Student: The target is a CSD domain-containing protein from Halobacteriales, possibly just one domain of it: MNHESLTKGTVSHVNAASQSGFIETEATAKDVLFLPNAVRDHLPELGEEVTFEMVETRTGPRAAKLSRT

The starting design is an 88-residue minibinder: MKLYELKERSEELYEAAKTTNSPFEMADELEERVEAVDDVSPKVKRILRRNVEILYALLEETDSLTEKRNLLRLFIGTIIEVAEKAMQ

Computed backbone of the complex, before any changes:
């Protein structure tokens, strides 16, 4: 059974060398961090709209499985 | 602290990162210097802060001291690059 919990947001920061950054979303008050393990095919650009799976961690929300919208 | 001083101190930290045994303390030094910079736009300041935030997250998820040293150099290098572009 496929359960997809997709959240939409806009990339607000990108560090290309480390393939990491932040996403702004109305789903949470804090920006959502993404790390290299969330980047699938392409590193998103600043200002790009993305979809992702939201994961709560002890240090805050984290994005997984980034995709272009 | 002035932006050119951040750049110069970061160049010193870059070399020190190659052999540090205290990567989180070095990240703390970088954070303190970023917070002290007072001659940049709010946009540039936010960019510097965001990079420090990512550095801490990656350090927490990395177990190898060698990889932590590599992460420090990567992010210190990013801070230097941001500073150089902002001075242009």
């Amino acid at each position: 059974m496929n359960h997809e919990s997709l959240t939409k947001g806009t990339v607000s920061h990108v560090n290309a060398a480390s393939q990491s950054g932040f996403i702004e979303t109305e789903a949470t008050a804090k920006d959502v961090l993404f790390l290299p393990n969330a980047v699938r095919d392409h590193l998103p650009e600043l200002g790009e709209e993305v979809t992702f799976e939201m994961v709560e961690t002890r240090t805050g929300p984290r994005a997984a499985k980034l995709s272009r919208t | 602290m002035k932006l050119y001083e951040l750049k110069e101190r970061s160049e010193e930290l870059y070399e020190a990162a190659k052999t540090t045994n205290s990567p989180f303390e070095m990240a703390d030094e970088l954070e303190e210097r970023v917070e002290a910079v007072d001659d940049v736009s709010p946009k540039v300041k936010r960019i510097l802060r965001r990079n420090v935030e990512i550095l801490y997250a990656l350090l927490e998820e990395t177990d190898s001291l060698t990889e932590k040293r590599n992460l420090l150099r990567l992010f210190i290098g990013t801070i230097i690059e941001v500073a150089e572009k902002a001075m242009q």

How does it sit?

Tutor: All structures and binding outcomes here are computed predictions, not measurements. On binder helix 3, R46 and R50 form salt bridges with target D31, and N51 hydrogen-bonds to target N15. Binder R50, E53 and I54 gather around target F22, with R50 also against target H13. Further along, L58 meets target L35 and E61 pairs with target R62. From helix 4, L74 and F75 together cover target N15, A17 and S18. This design is our first baseline.

Student: Binder I54 rests on target S20 and F22, and E61 has that salt bridge to R62. What does I54A+E61G do?

Tutor: The candidate ranks lower, and its placement is uncertain. Alanine removes most of a hydrophobic side chain, while glycine removes a charge and can loosen a helix. Either substitution could be responsible.

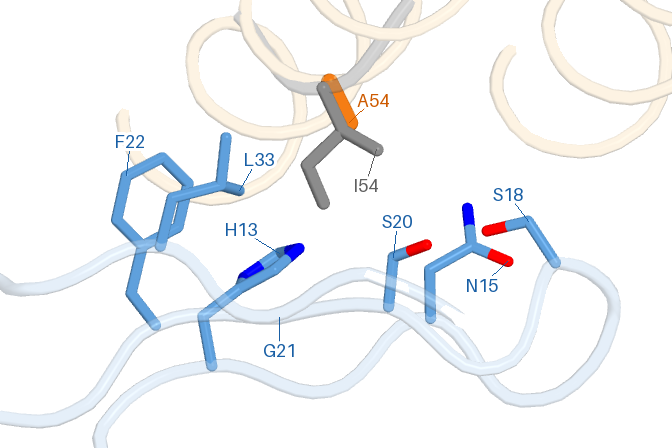
I54A is overlaid on the baseline pose near target S20 and F22, with the old side chain gray, the new one orange and target residues blue. In every panel, a dashed line is a polar contact in that particular model; the text follows the consensus of the predictions, so the two can differ.

Student: Binder L58 lies against target L35. How about L58Y?

Tutor: The modelled interaction gets weaker, and no reliable pose emerges. Tyrosine may be too bulky or polar for this contact between leucines.

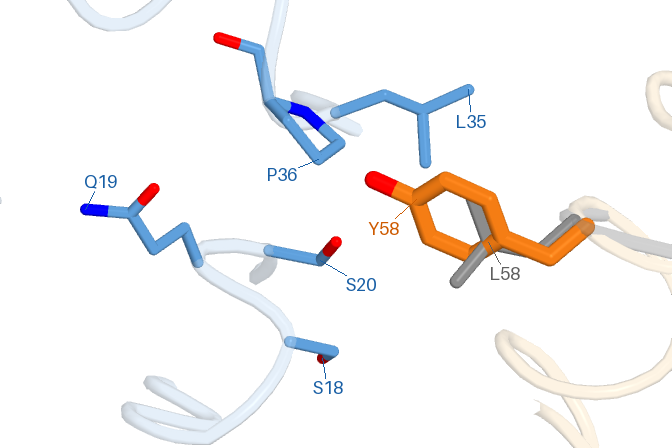
L58Y is laid onto the baseline pose beside target L35 and P36.

Student: On helix 4, T78 only grazes target N15. What happens with T78S?

Tutor: It ranks about the same, so the baseline keeps T78. Serine hydrogen-bonds to N15, but both side chains offer a hydroxyl, which may be why the exchange matters little.

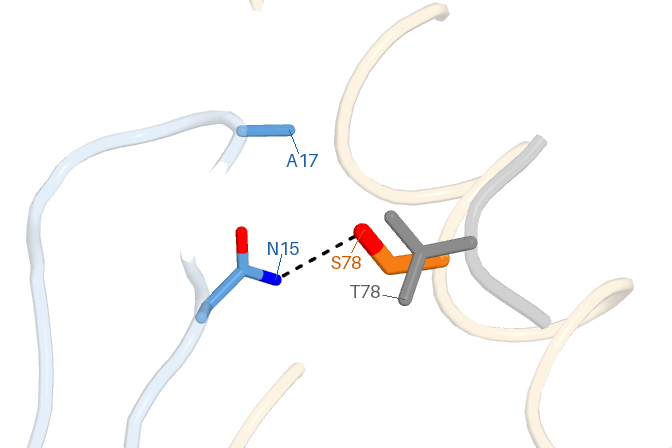
T78S is shown with target N15 and A17.

Student: And L74F, where the binder's leucine covers target A17 and S18?

Tutor: That is disfavored by the calculation. The new contacts cannot be trusted, though a rigid ring plausibly fits poorly against those small residues.

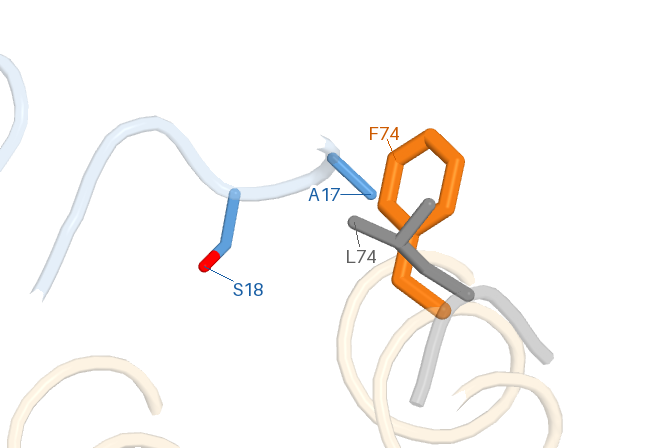
L74F appears beside target A17 and S18.

Student: E60, on helix 3, just brushes target T59. Does E60Q matter?

Tutor: The ranking hardly moves. Glutamine makes no lasting contact with the target, and the charge seems dispensable in this design.

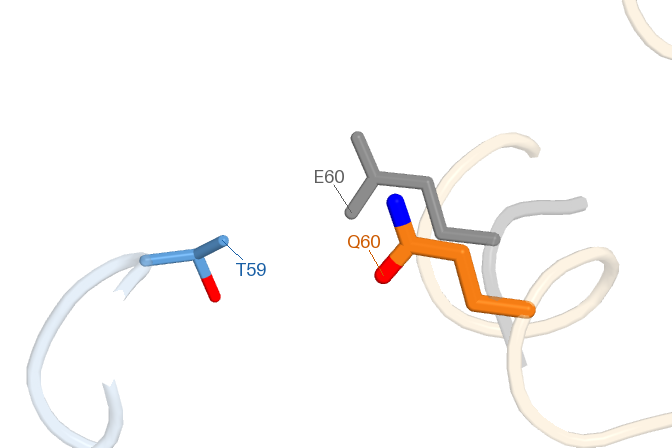
E60Q is shown near target T59.

Student: What about L74F+F75R? Binder L74 touches target A17 and S18, and F75 touches target N15 and S18.

Tutor: The pair is inferior by the score, with no dependable pose. L74F already ranks lower alone, so the arginine's own effect is unknown.

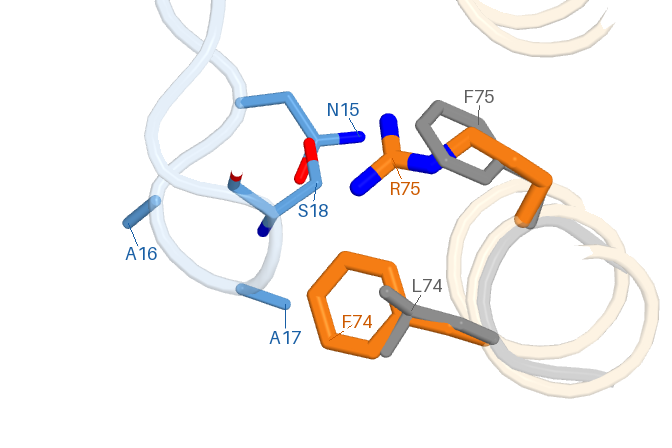
L74F+F75R is superimposed on the baseline pose near target N15, A17 and S18.

Student: R46H+I54W changes a salt bridge to target D31 and the packing against target S20 and F22. How does it fare?

Tutor: It ranks worse and cannot be placed with confidence. Histidine is shorter than arginine and usually neutral, and tryptophan may crowd F22, but their effects cannot be separated.

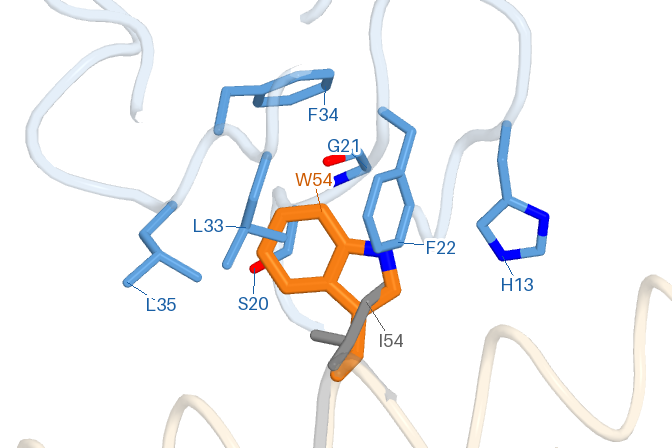
I54W is laid onto the baseline pose near target S20, F22 and L33.

Student: Binder I47, on helix 3, skims target H13. What of I47V?

Tutor: It is about level with the baseline, which stays. The pose is uncertain, so contacts cannot explain the result.

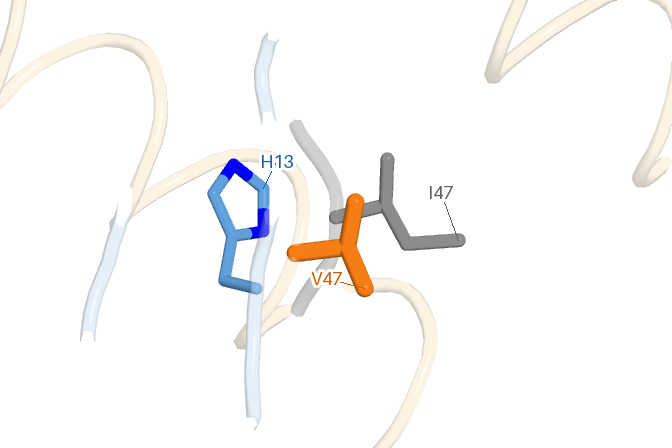
I47V appears next to target H13.

Student: Suppose E60Y puts a ring at the binder's light contact with target T59?

Tutor: The modelled interaction is essentially unchanged. Tyrosine finds no stable partner on the target, suggesting that a ring has little to gain here.

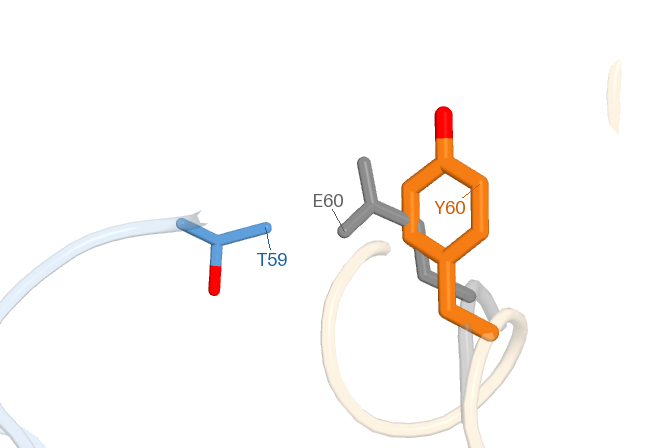
E60Y is drawn with target T59.

Student: M26 sits on binder helix 2, with no consistent target contact. What does M26G do?

Tutor: It ranks higher and becomes the baseline. Glycine makes no steady contact either, so the interface does not explain this. An indirect effect on how the binder's helices settle is possible.

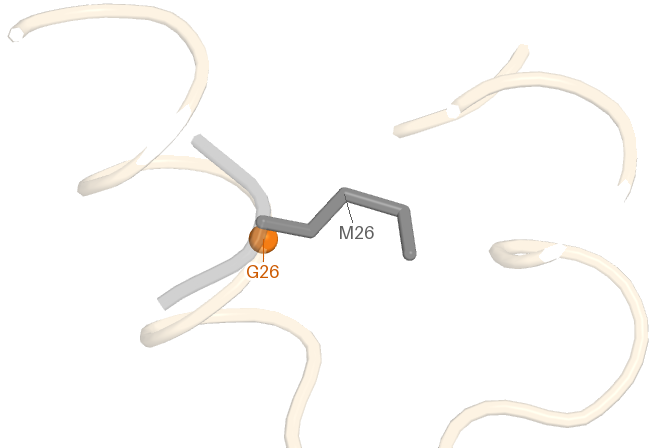
M26G is shown with no target residue close enough to draw.

Student: With G26 in place, what about F75I, replacing the ring that lies against target N15 and S18?

Tutor: The modelled interaction gets stronger, and the substitution is carried forward. I75 touches those residues only lightly, while binder N51 gains a hydrogen bond to target H13. Perhaps the smaller side chain lets helix 3 seat better.

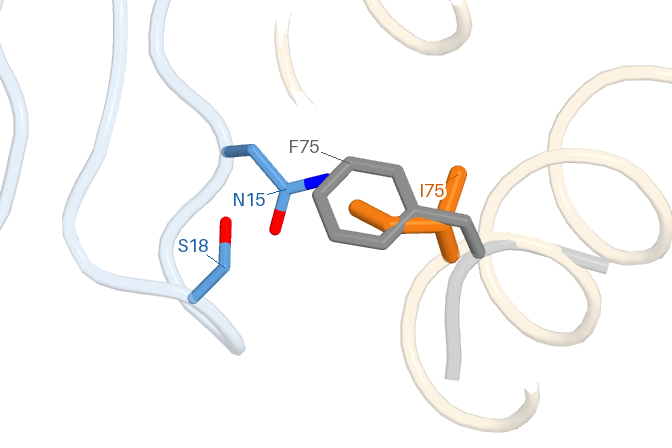
F75I appears beside target N15 and S18.

Student: I54V+I75V shortens two binder isoleucines, one on target S20 and F22, the other grazing target N15 and S18. What follows?

Tutor: The candidate ranks far lower and has no trustworthy pose. Each side chain loses just one carbon. I suspect a gap beside F22, since every candidate altering I54 so far ranks worse, but each also carries another substitution.

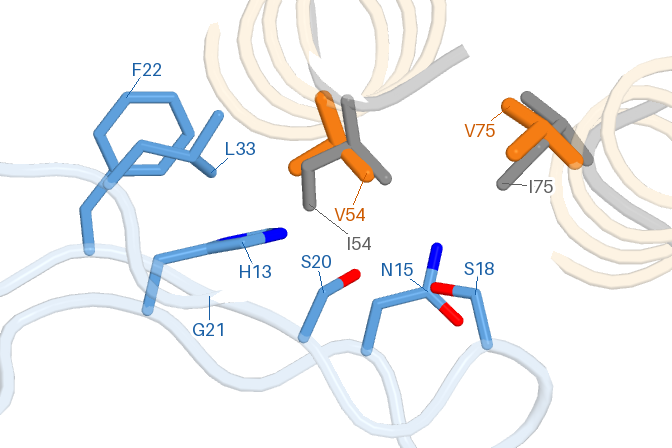
I54V+I75V is shown with target N15, S18, S20 and F22.

Student: Binder N51 now hydrogen-bonds to target H13 and N15. How does N51D compare?

Tutor: It is far superior by the score and becomes the baseline. D51 keeps the same partners, and binder I47 now packs against H13. Aspartate is nearly the same shape as asparagine but negatively charged, so it probably accepts stronger hydrogen bonds, especially if H13 carries some positive charge.

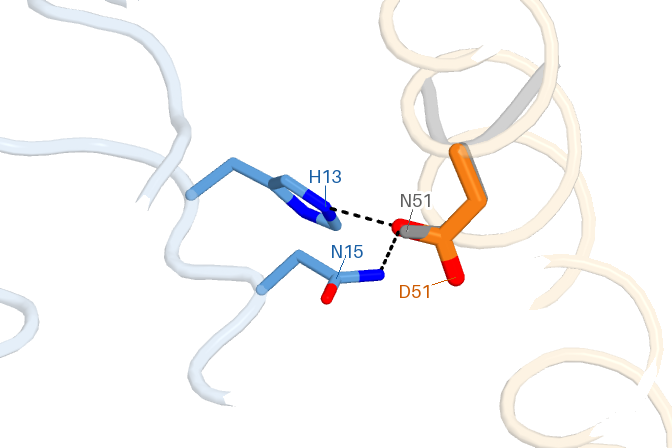
N51D is drawn with target H13 and N15.

Student: On helix 4, L74 still covers target A17 and S18, and T78 now hydrogen-bonds to target N15. What about L74T+T78S?

Tutor: The calculation favors it, and both substitutions join the baseline. T74 and S78 preserve those contacts. A small polar threonine may suit the target's alanine and serine. T78S alone makes little difference in the starting design, but the baseline has since changed, so neither substitution can take sole credit.

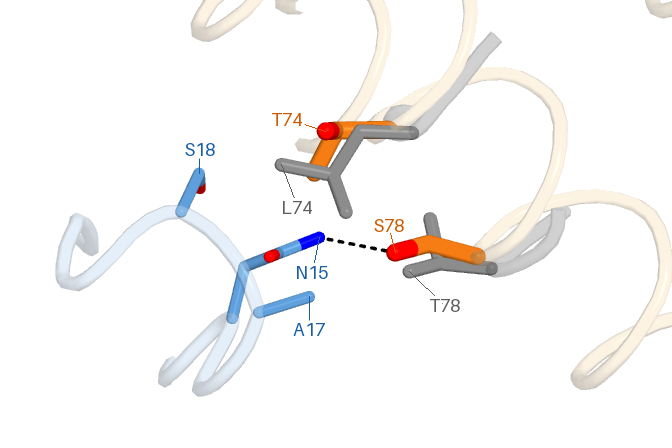
L74T+T78S appears alongside target N15, A17 and S18.

Student: And S78E, replacing the binder hydroxyl that bonds to target N15?

Tutor: The modelled interaction gets much weaker, so S78 stays. Glutamate only brushes N15, without the hydrogen bond, and binder T74 loses its packing against target S18. The longer, charged side chain probably displaces this part of helix 4.

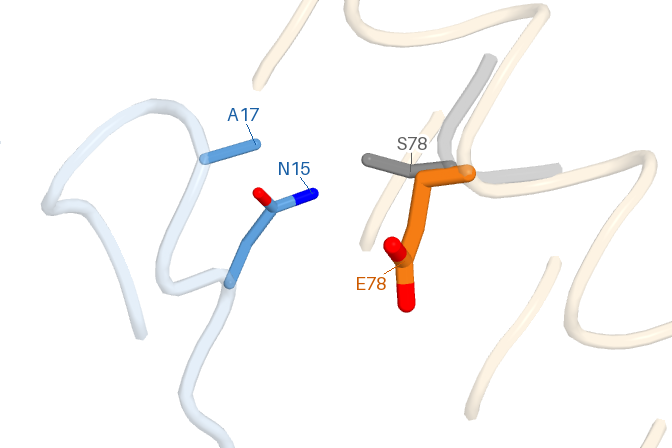
S78E is shown near target N15 and A17.

Student: A57, on binder helix 3, nestles against target L35. What does A57S do?

Tutor: It ranks worse. Serine still touches L35, so the likely cost is chemical: a hydroxyl is a poor partner for leucine, and serine supports a helix less well than alanine.

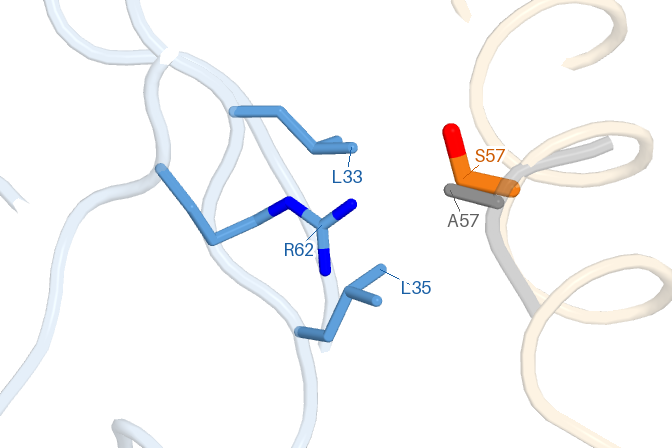
A57S is drawn with target L33, L35 and R62.

Student: In this baseline, binder E60 forms a salt bridge with target R58 and rests on target T59. What if E60R reverses the charge?

Tutor: The candidate ranks about the same, and E60 is retained. Arginine holds no steady target contact, which suggests that the lost salt bridge contributes little, perhaps because water competes for both charges.

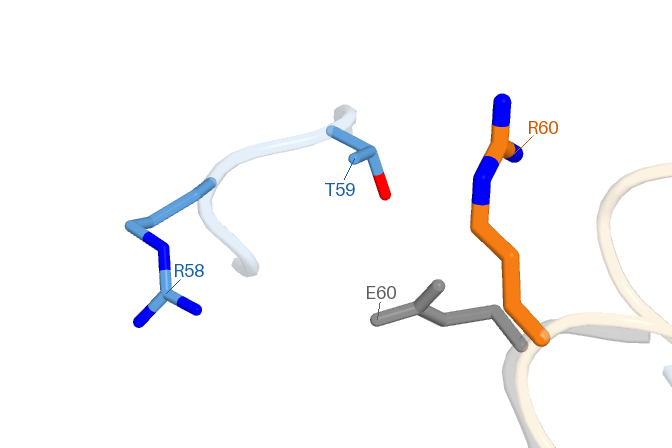
E60R appears near target R58 and T59.

Student: Which design ranks highest overall?

Tutor: The one carrying M26G+N51D+L74T+F75I+T78S, which ranks far higher than the start and has a confidently predicted interface. Its sequence is: MKLYELKERSEELYEAAKTTNSPFEGADELEERVEAVDDVSPKVKRILRRDVEILYALLEETDSLTEKRNLLRTIIGSIIEVAEKAMQ

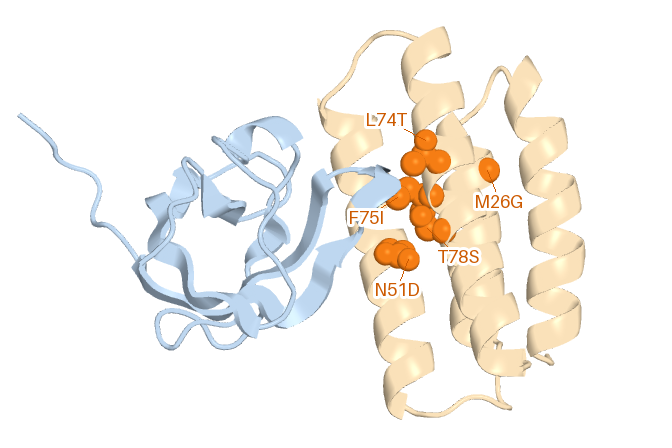
The whole final complex shows the target in pale blue and the binder in pale orange, with side chains that differ from the start as orange spheres.

Student: So what does this target want from a binder?

Tutor: The predictions favor a helix 3 that combines polar anchors with closely fitted hydrophobic residues. The clearest preference is aspartate at binder position 51, facing target H13 and N15. Nearby, binder I47 and R50 lie against H13, and R50 pairs with target D31. Binder R50, E53 and I54 cover target F22, while binder A57, L58 and E61 meet target L35. Alanine is favored over serine at 57 and leucine over tyrosine at 58. Isoleucine at 54 looks worth keeping, though that evidence comes only from paired substitutions.

On helix 4, the predictions favor modest side chains against target N15, A17 and S18: isoleucine over phenylalanine at 75, and threonine at 74 together with serine at 78. They disfavor phenylalanine at 74 and, strongly, glutamate at 78. Binder position 60 tolerates quite different residues, and glycine is favored at 26 for reasons the contacts do not reveal.